# Designing an antibody Fv against a bacterial response regulator

The target is a two-component system response regulator from Candidatus Omnitrophica bacterium CG11_big_fil_rev_8_21_14_0_20_42_13.

Target sequence: MTDKKRILIVEDEKAMVDMLTIRLAKDGNYEIISAYDGQEGLQMAQKQNPDLIILDLMLPKLDGYKVCRMLKFSDIHKNIPIIIYSARTQEHDKKLAQECGADAYIPKTLGQSVLVDKIKKILSS

Starting Fv, numbered sequentially along each chain: VH: QVQLQESGPGLVKPSETLSLTCTVSGSSVNEIEVHWVRQPPGKGLEGLGVIALSGYISYNSALMSRVTISKDNSKSQVSLKMSSLTAADTAVYYCARDGPEGYLDVWGQGTTVTVSS VL: DIQMTQSPSSLSASLGDRVTISCSASQGISNLLNWYQQKPDGTVKLLIYYASKLQSGVPSRFSGSGSGTDYTLTISSLQPEDIATYYCQQGLDSPATFGGGTKLEIK

Backbone model:
């Protein structure tokens, strides 16, 4: 495979984006693009058509549930896999993630290895 | 059916704090995004702020020093507080839901607030 | 901030006329454009969401179109109950911002 998979990270904390970018570079041949609020995240997803989105919930301008829902309403973009990666761990947060159409929900408390394994599974399908 | 109902004081004096509540029925307040919108007499609609599904709160930048939005899950309510009232804050105040099917698709009836001495 | 410019500010038309109302955003808003009807009694109702999708229960004479920065609400055949003020609203930035409104009257 010579084509890189494009992963969009939507996360308002730059340090988290940098850590995820470094970790993903070690584990695969990915092109990482980043957005730092929900408005930018939605627009980048629509314009750059990533192969997968890592999406935080607590975002300025549009929160992660809203970004997820709006992409899944789009006939063009609804098939882009979305992993919600969040510090929120309550059962109702999982339910809302499923209802907005997220493909997976991964608590940040489980660490980056769980996220990386899920990314590999989704992108190898 | 989701329904929203605003309640508040009607008449308030300048310099006081306005307190409004939006009571949500037919859904949990944690399952909807709630917007506050006002309309001064003879003027257009002005968004005041929103509490998103995640709990993130965004305010109108012109008003953010005076406006606070909060929610109370046990009462199924979203509250708006606005300090330092002036006559310019006289308006009809609405709450509205952004639900899974569309943008502001359910509106309350609105409550009239008059700021007068 | 995303500014919404709506025109005309008022409009008078005859029953059965085709009516168009325009809305322009200060930047591209990715079809996150909604149209509302406010009746004279103050009641506000969603008509169109995602630029062109008709809300349930809204008559098919209402339609929305546009993309990027420019959007249009159309009433294909004006009816007496369409006396109202119409607002566009962008959903890309929070909180929502509205156009200035279009007051529609019937001659």
């Amino acid at each position: 495979m010579t084509d890189k998979k494009r992963i969009l990270i939507v996360e308002d904390e730059k340090a988290m984006v940098d850590m995820l970018t470094i970790r993903l570079a070690k584990d695969g041949n990915y092109e990482i693009i980043s957005a730092y609020d929900g408005q930018e995240g939605l627009q980048m997803a629509q314009k750059q058509n990533p192969d997968l989105i890592i999406l935080d919930l607590m975002l300025p301008k549009l929160d992660g549930y809203k970004v997820c829902r709006m992409l899944k309403f789009s006939d063009i973009h609804k098939n882009i896999p979305i992993i919600i990666y969040s510090a929120r761990t309550q059962e109702h947060d999982k339910k809302l993630a499923q209802e907005c159409g997220a493909d997976a929900y991964i608590p940040k408390t489980l660490g980056q290895s769980v996220l990386v394994d899920k990314i590999k599974k989704i992108l190898s399908s | 059916q989701v329904q929203l109902q605003e309640s508040g004081p009607g008449l308030v004096k300048p310099s006081e704090t306005l307190s409004l509540t939006c009571t949500v029925s037919g859904s949990s307040v944690n399952e909807i995004e709630v917007h506050w919108v006002r309309q001064p007499p003879g003027k257009g609609l002005e968004g005041l702020g929103v509490i998103a599904l995640s709990g993130y709160i965004s305010y109108n930048s012109a008003l953010m020093s005076r406006v606070t939005i909060s929610k109370d899950n046990s009462k199924s309510q979203v509250s708006l507080k606005m300090s330092s009232l002036t006559a310019a804050d006289t308006a009809v105040y609405y709450c509205a839901r952004d639900g899974p099917e569309g943008y502001l698709d359910v509106w309350g009836q609105g409550t009239t607030v008059t700021v007068s001495s | 901030d995303i500014q919404m410019t709506q025109s005309p500010s008022s409009l008078s038309a005859s029953l059965g006329d085709r009516v168009t109302i325009s809305c322009s955003a200060s930047q591209g808003i990715s079809n996150l454009l909604n149209w509302y009807q406010q009746k004279p009694d103050g009641t506000v109702k969603l008509l169109i969401y995602y630029a062109s999708k008709l809300q349930s229960g809204v008559p098919s004479r209402f339609s929305g179109s546009g993309s990027g920065t420019d959007y249009t609400l159309t009433i294909s055949s004006l009816q007496p109950e369409d006396i109202a003020t119409y607002y566009c609203q962008q959903g890309l930035d929070s909180p929502a911002t509205f156009g200035g409104g279009t007051k529609l009257e019937i001659k």

Every structure and binding effect described here is predicted by computation, not measured.

## Mutant 1

Problem: With the starting Fv as parent, what do heavy-chain Ser54→Asn/Asp98→Glu and light-chain Tyr50→Glu do?

Solution: Predicted binding is much weaker, with no reliable pose. In the parent, Ser54 hydrogen-bonds to target Asp63, Asp98 pairs with target Lys66, and Tyr50 covers target Met70 and Phe73. Glutamate probably suits that hydrophobic patch poorly.

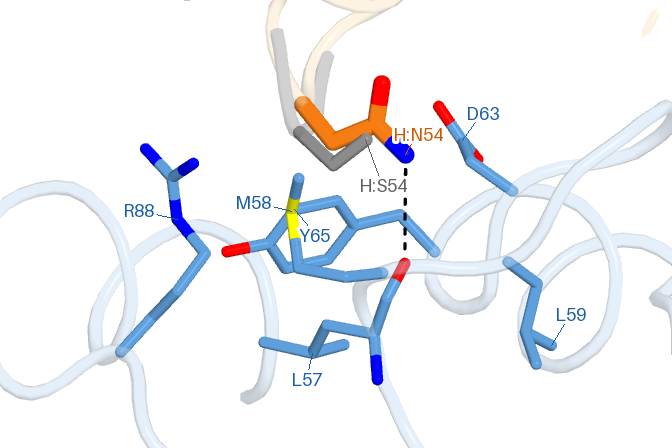
Heavy-chain Ser54→Asn near target Met58, Asp63 and Arg88, with the old side chain gray, the new orange and target residues blue. These views use one predicted model apiece and draw its polar contacts as dashes; the text follows the consensus of the predictions, so the two can differ.

## Mutant 2

Problem: How does the parent respond to heavy-chain Asn30→Asp and light-chain Tyr50→Phe/Ser94→Lys?

Solution: The mutant has much weaker predicted binding and cannot be placed confidently. Ser94 originally hydrogen-bonds to the backbone of target Lys61, whose charge might repel another lysine. The other mutations could also contribute.

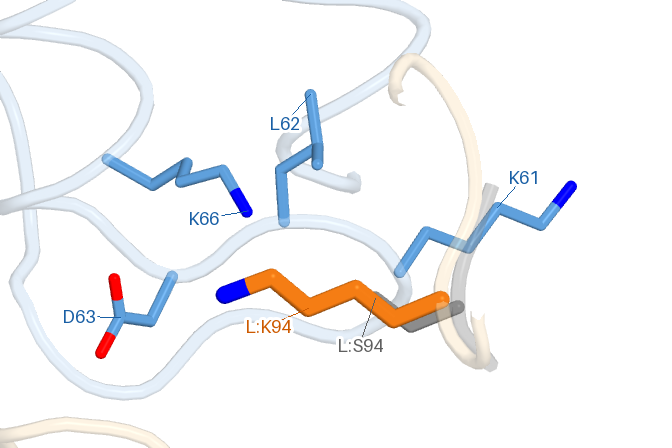
Light-chain Ser94→Lys, overlaid on the parent's pose, near target Lys61 and Lys66.

## Mutant 3

Problem: What follows from heavy-chain Glu101→Asp and light-chain Leu92→Phe/Ser94→Tyr?

Solution: Predicted binding is about the same, so the parent stays. Asp101 gains a salt bridge to target Arg69, Phe92 reaches target Leu42, and Tyr94 hydrogen-bonds to target Lys66. Losses may offset these gains, including heavy-chain Glu31's bridge to target Lys95.

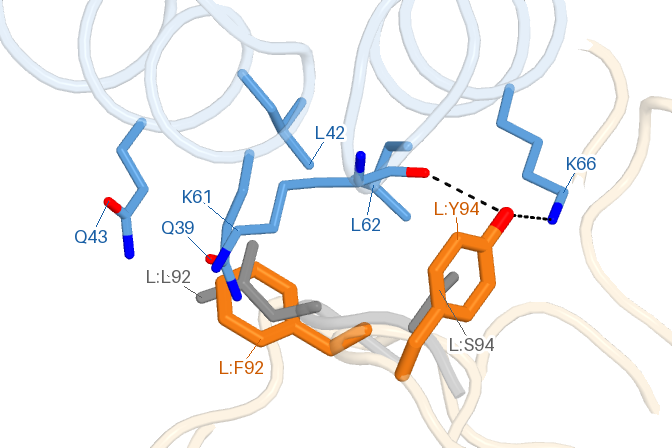
Light-chain Leu92→Phe/Ser94→Tyr beside target Gln39, Leu42, Lys61 and Lys66.

## Mutant 4

Problem: What about heavy-chain Ser54→Asn with light-chain Leu92→Phe/Asp93→Asn?

Solution: Little changes in predicted binding, and the parent is retained. Asn54 trades hydrogen bonds with target Asp63 for bonds to the backbone of target Leu57 and Leu59. Asn93 and the Phe92 backbone bond to target Gln39, but light-chain Ser30 releases target Gln46.

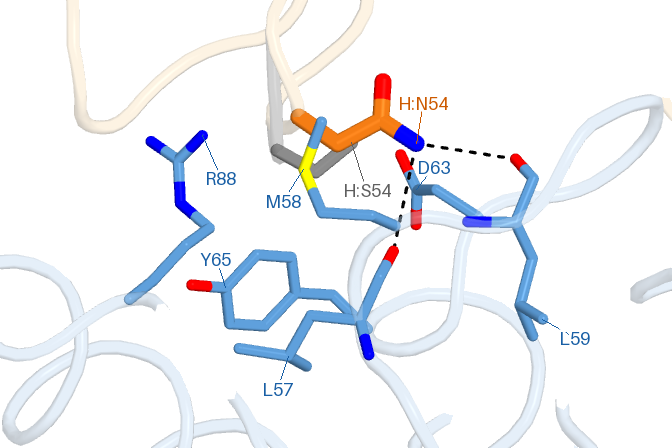
Heavy-chain Ser54→Asn near target Leu57, Leu59 and Asp63.

## Mutant 5

Problem: How does heavy-chain Ser54→Asn/Asp98→Val/Tyr103→Phe fare?

Solution: Binding is predicted to be far weaker, and the pose is uncertain. The parent's Tyr103 rests against target Lys66 and Met70 and keeps its ring here. Valine, however, cannot replace Asp98's salt bridge to that lysine, a plausible cost.

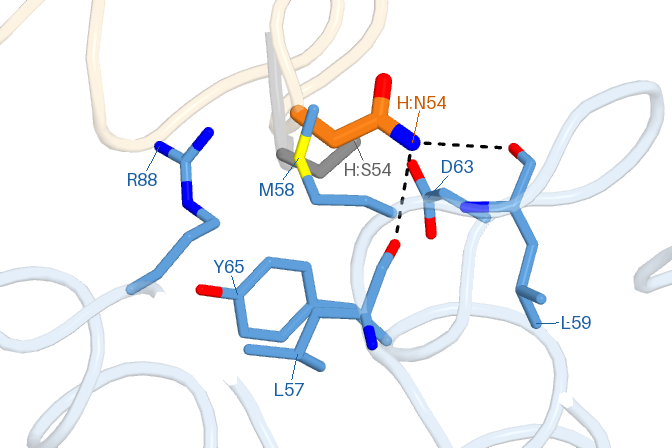
Heavy-chain Ser54→Asn with target Met58, Asp63 and Tyr65.

## Mutant 6

Problem: What is the effect of heavy-chain Asp98→Lys and light-chain Tyr50→Ile/Gly91→Lys?

Solution: Much weaker predicted binding results, without a dependable pose. Lys98 would face target Lys66 with a like charge, Ile50 removes the ring against target Phe73, and Lys91 adds bulk and charge near target Leu62 and Met70. Any could be responsible.

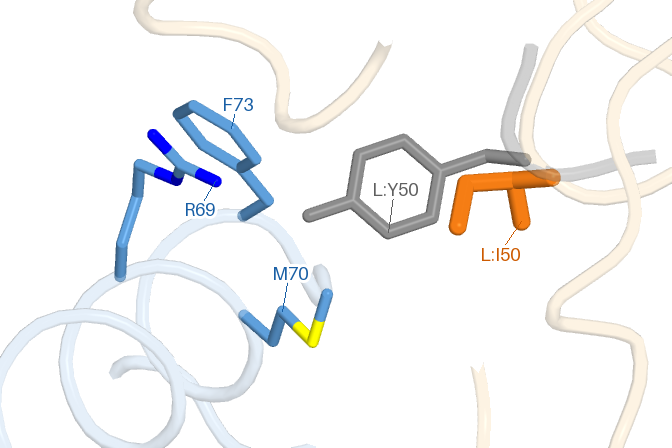
Light-chain Tyr50→Ile, overlaid on the parent's pose, near target Met70 and Phe73.

## Mutant 7

Problem: What happens with heavy-chain Glu31→Tyr/Asp98→Val/Tyr103→Phe?

Solution: Predicted binding is weaker, and no trustworthy pose emerges. The mutations remove two acids that paired with target Lys95 and Lys66, suggesting that charge complementarity matters.

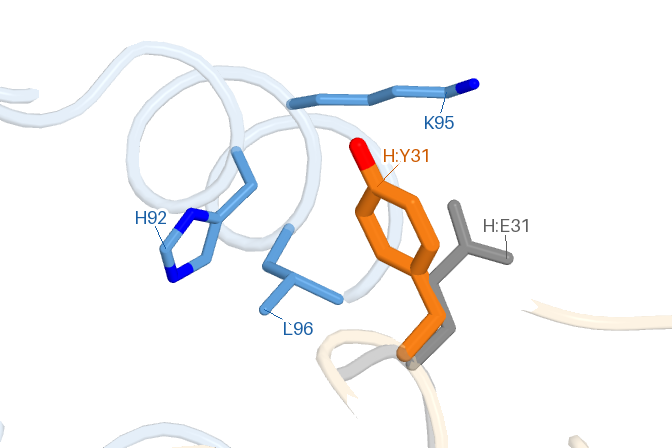
Heavy-chain Glu31→Tyr near target His92, Lys95 and Leu96.

## Mutant 8

Problem: How do heavy-chain Pro100→Ile/Glu101→Asp and light-chain Leu92→Phe compare with the parent?

Solution: Predicted binding is much stronger, and this mutant becomes the parent. In CDR-H3, Pro100 only grazed the target, whereas Ile100 nestles against its helical residues Tyr65, Arg69, Leu96, Glu99 and Cys100. Asp101 pairs with target Arg69, and Phe92 extends its packing to target Leu42 and Leu62.

Mutant 3 shared those last two mutations without benefit, which points to Ile100's hydrophobic packing. It also differed at light-chain position 94, so the credit is not isolated.

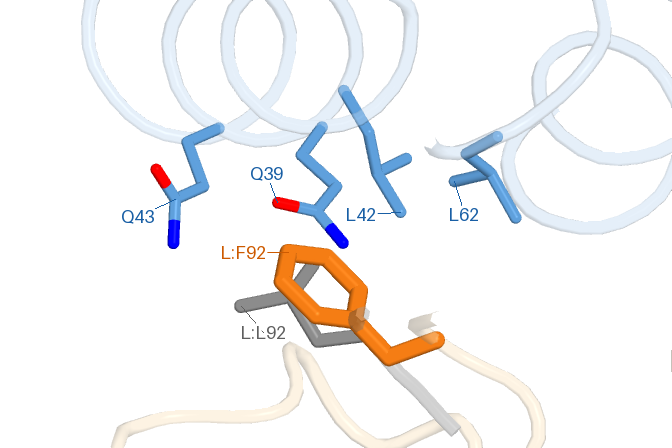
Light-chain Leu92→Phe among target Gln39, Leu42, Gln43 and Leu62.

## Mutant 9

Problem: On this parent, what do heavy-chain Tyr103→Phe and light-chain Asp93→Ser/Ser94→Tyr do?

Solution: The mutant's predicted binding is stronger, making it the next parent. In CDR-L3, Ser94 had only brushed target Lys61. Tyr94 lies along the target's Lys61–Asp63 loop and forms a backbone-to-backbone hydrogen bond with Lys61. Ser93 preserves the bond to target Gln39, while neither residue at 103 makes steady contact. The added loop packing may explain the gain, although Tyr94 brought no net benefit in mutant 3's setting.

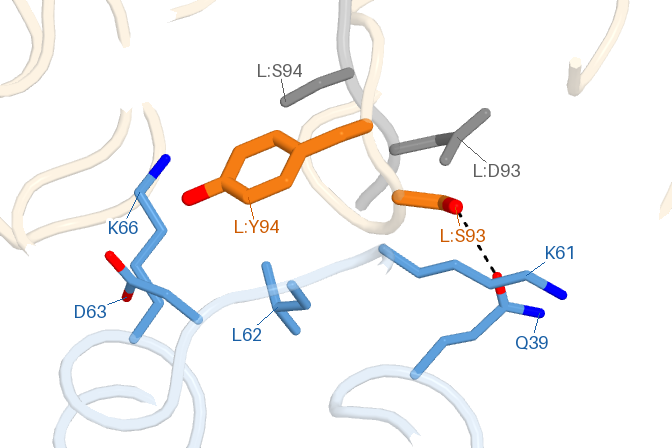
Light-chain Asp93→Ser/Ser94→Tyr beside target Gln39, Lys61, Leu62 and Asp63.

## Mutant 10

Problem: What comes of heavy-chain Val29→Ser/Ala52→Ser/Ser54→Asn?

Solution: Binding is predicted to be much weaker. Position 29 makes no lasting contact either way. Asn54 bonds to target Leu57 and Arg88, but CDR-H2 positions 52, 53 and 54 all lose contact with target Asp63. Mutant 4 tolerated Asn54 while still touching that aspartate, so fuller disengagement may be the cost.

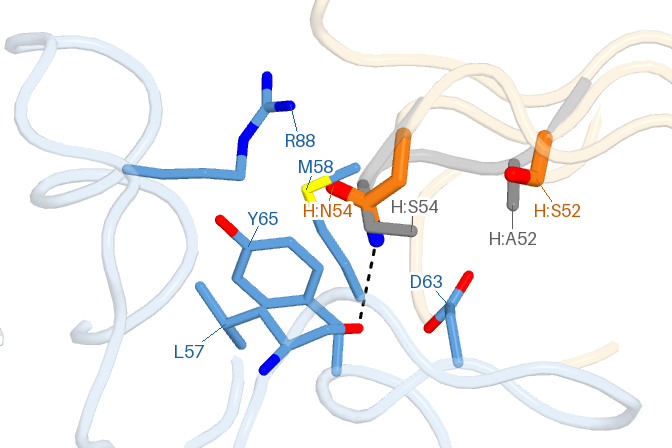
Heavy-chain Ala52→Ser/Ser54→Asn near target Leu57, Asp63 and Arg88.

## Mutant 11

Problem: How does the parent take heavy-chain Asp101→Glu and light-chain Gly91→Leu/Tyr94→Phe?

Solution: Predicted binding is far weaker. Glu101 keeps the bridge to target Arg69, but Phe94 retains only packing against target Lys61, and heavy-chain Glu31 loses its bridge to target Lys95. Leu91 adds no real contact and may distort CDR-L3, so the missing hydroxyl cannot be singled out.

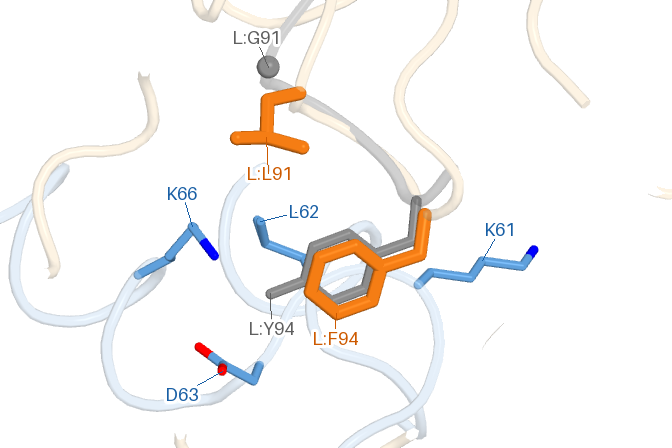
Light-chain Gly91→Leu/Tyr94→Phe near target Lys61, Leu62 and Asp63.

## Mutant 12

Problem: What does heavy-chain Ala52→Leu/Leu53→Ile/Ile100→Met do?

Solution: This mutant shows much weaker predicted binding and no convincing pose. Leucine may crowd target Asp63, which Ala52 touches. The parent's Leu53 and Ile100 both meet target Tyr65, where shape may matter as much as hydrophobicity.

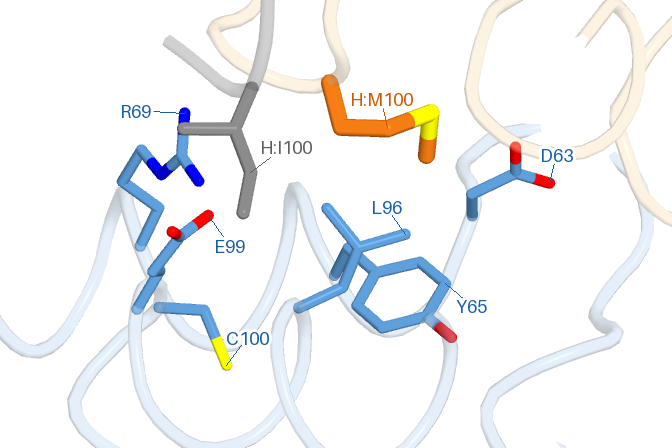
Heavy-chain Ile100→Met near target Tyr65, Arg69 and Cys100.

## Mutant 13

Problem: What results from heavy-chain Glu31→Pro/Leu53→Thr and light-chain Tyr94→Phe?

Solution: Predicted binding weakens sharply, leaving the pose unresolved. Proline cannot pair with target Lys95, and threonine offers less hydrophobic surface to target Tyr65 and Leu96. Phe94, shared with mutant 11, is another suspect.

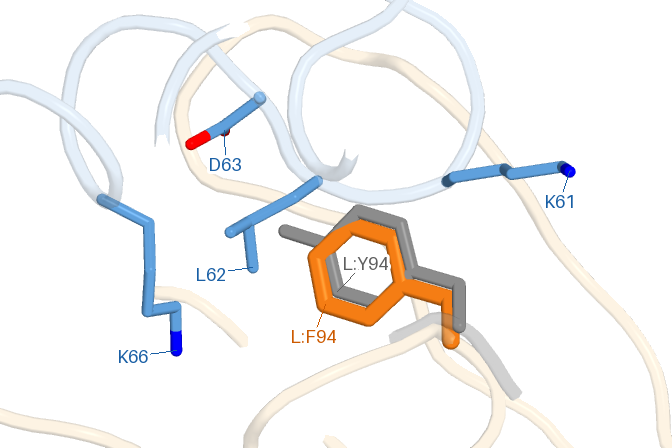
Light-chain Tyr94→Phe beside target Lys61, Leu62 and Asp63.

## Mutant 14

Problem: What is the outcome of heavy-chain Asn30→Ile/Tyr56→Leu/Asp98→Glu?

Solution: Again, predicted binding is much weaker. Ile30 still touches target His92, and Glu98 still pairs with target Lys66. However, Tyr56 spanned target Met58, Leu59 and Pro60, while leucine reaches only Met58. That shrinkage may contribute, along with light-chain Ser93's lost bond to target Gln39.

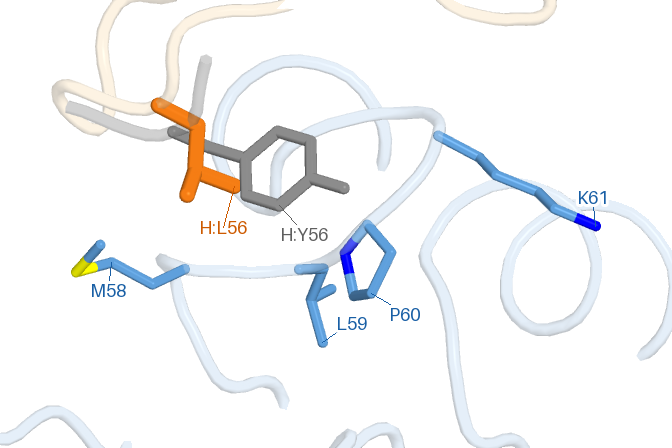
Heavy-chain Tyr56→Leu near target Met58, Leu59 and Pro60.

## What this target wants

Mutant 9 is the best design, carrying heavy-chain Pro100→Ile/Glu101→Asp/Tyr103→Phe and light-chain Leu92→Phe/Asp93→Ser/Ser94→Tyr. Its predicted binding is much stronger than the starting Fv's, with moderate confidence in the interface.

Final sequence: VH: QVQLQESGPGLVKPSETLSLTCTVSGSSVNEIEVHWVRQPPGKGLEGLGVIALSGYISYNSALMSRVTISKDNSKSQVSLKMSSLTAADTAVYYCARDGIDGFLDVWGQGTTVTVSS VL: DIQMTQSPSSLSASLGDRVTISCSASQGISNLLNWYQQKPDGTVKLLIYYASKLQSGVPSRFSGSGSGTDYTLTISSLQPEDIATYYCQQGFSYPATFGGGTKLEIK

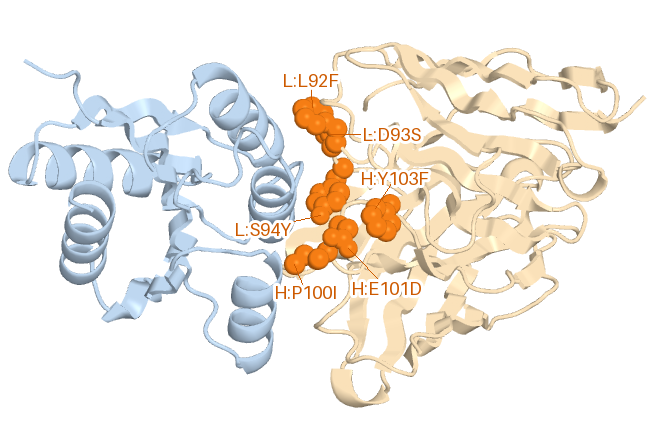
The final complex, with the target pale blue, the binder pale orange and side chains changed from the start as orange spheres.

On the heavy chain, the predictions favor hydrophobic Leu53 and Ile100 around target Tyr65, and aromatic Tyr56 over target Met58–Pro60. They also favor small residues at 52 and 54 beside target Asp63, and acids at 31, 98 and 101 facing target Lys95, Lys66 and Arg69.

On the light chain, they favor rings: Tyr50 against target Phe73, Phe92 against target Leu42, and Tyr94 along target Lys61–Asp63. A polar residue at 93 bonds to target Gln39.

Because mutations came in groups, these preferences are inferences. The predictions argue against removing the acids, placing lysine near the target's lysines, enlarging light-chain Gly91 or heavy-chain Ala52, and replacing the contacting tyrosines.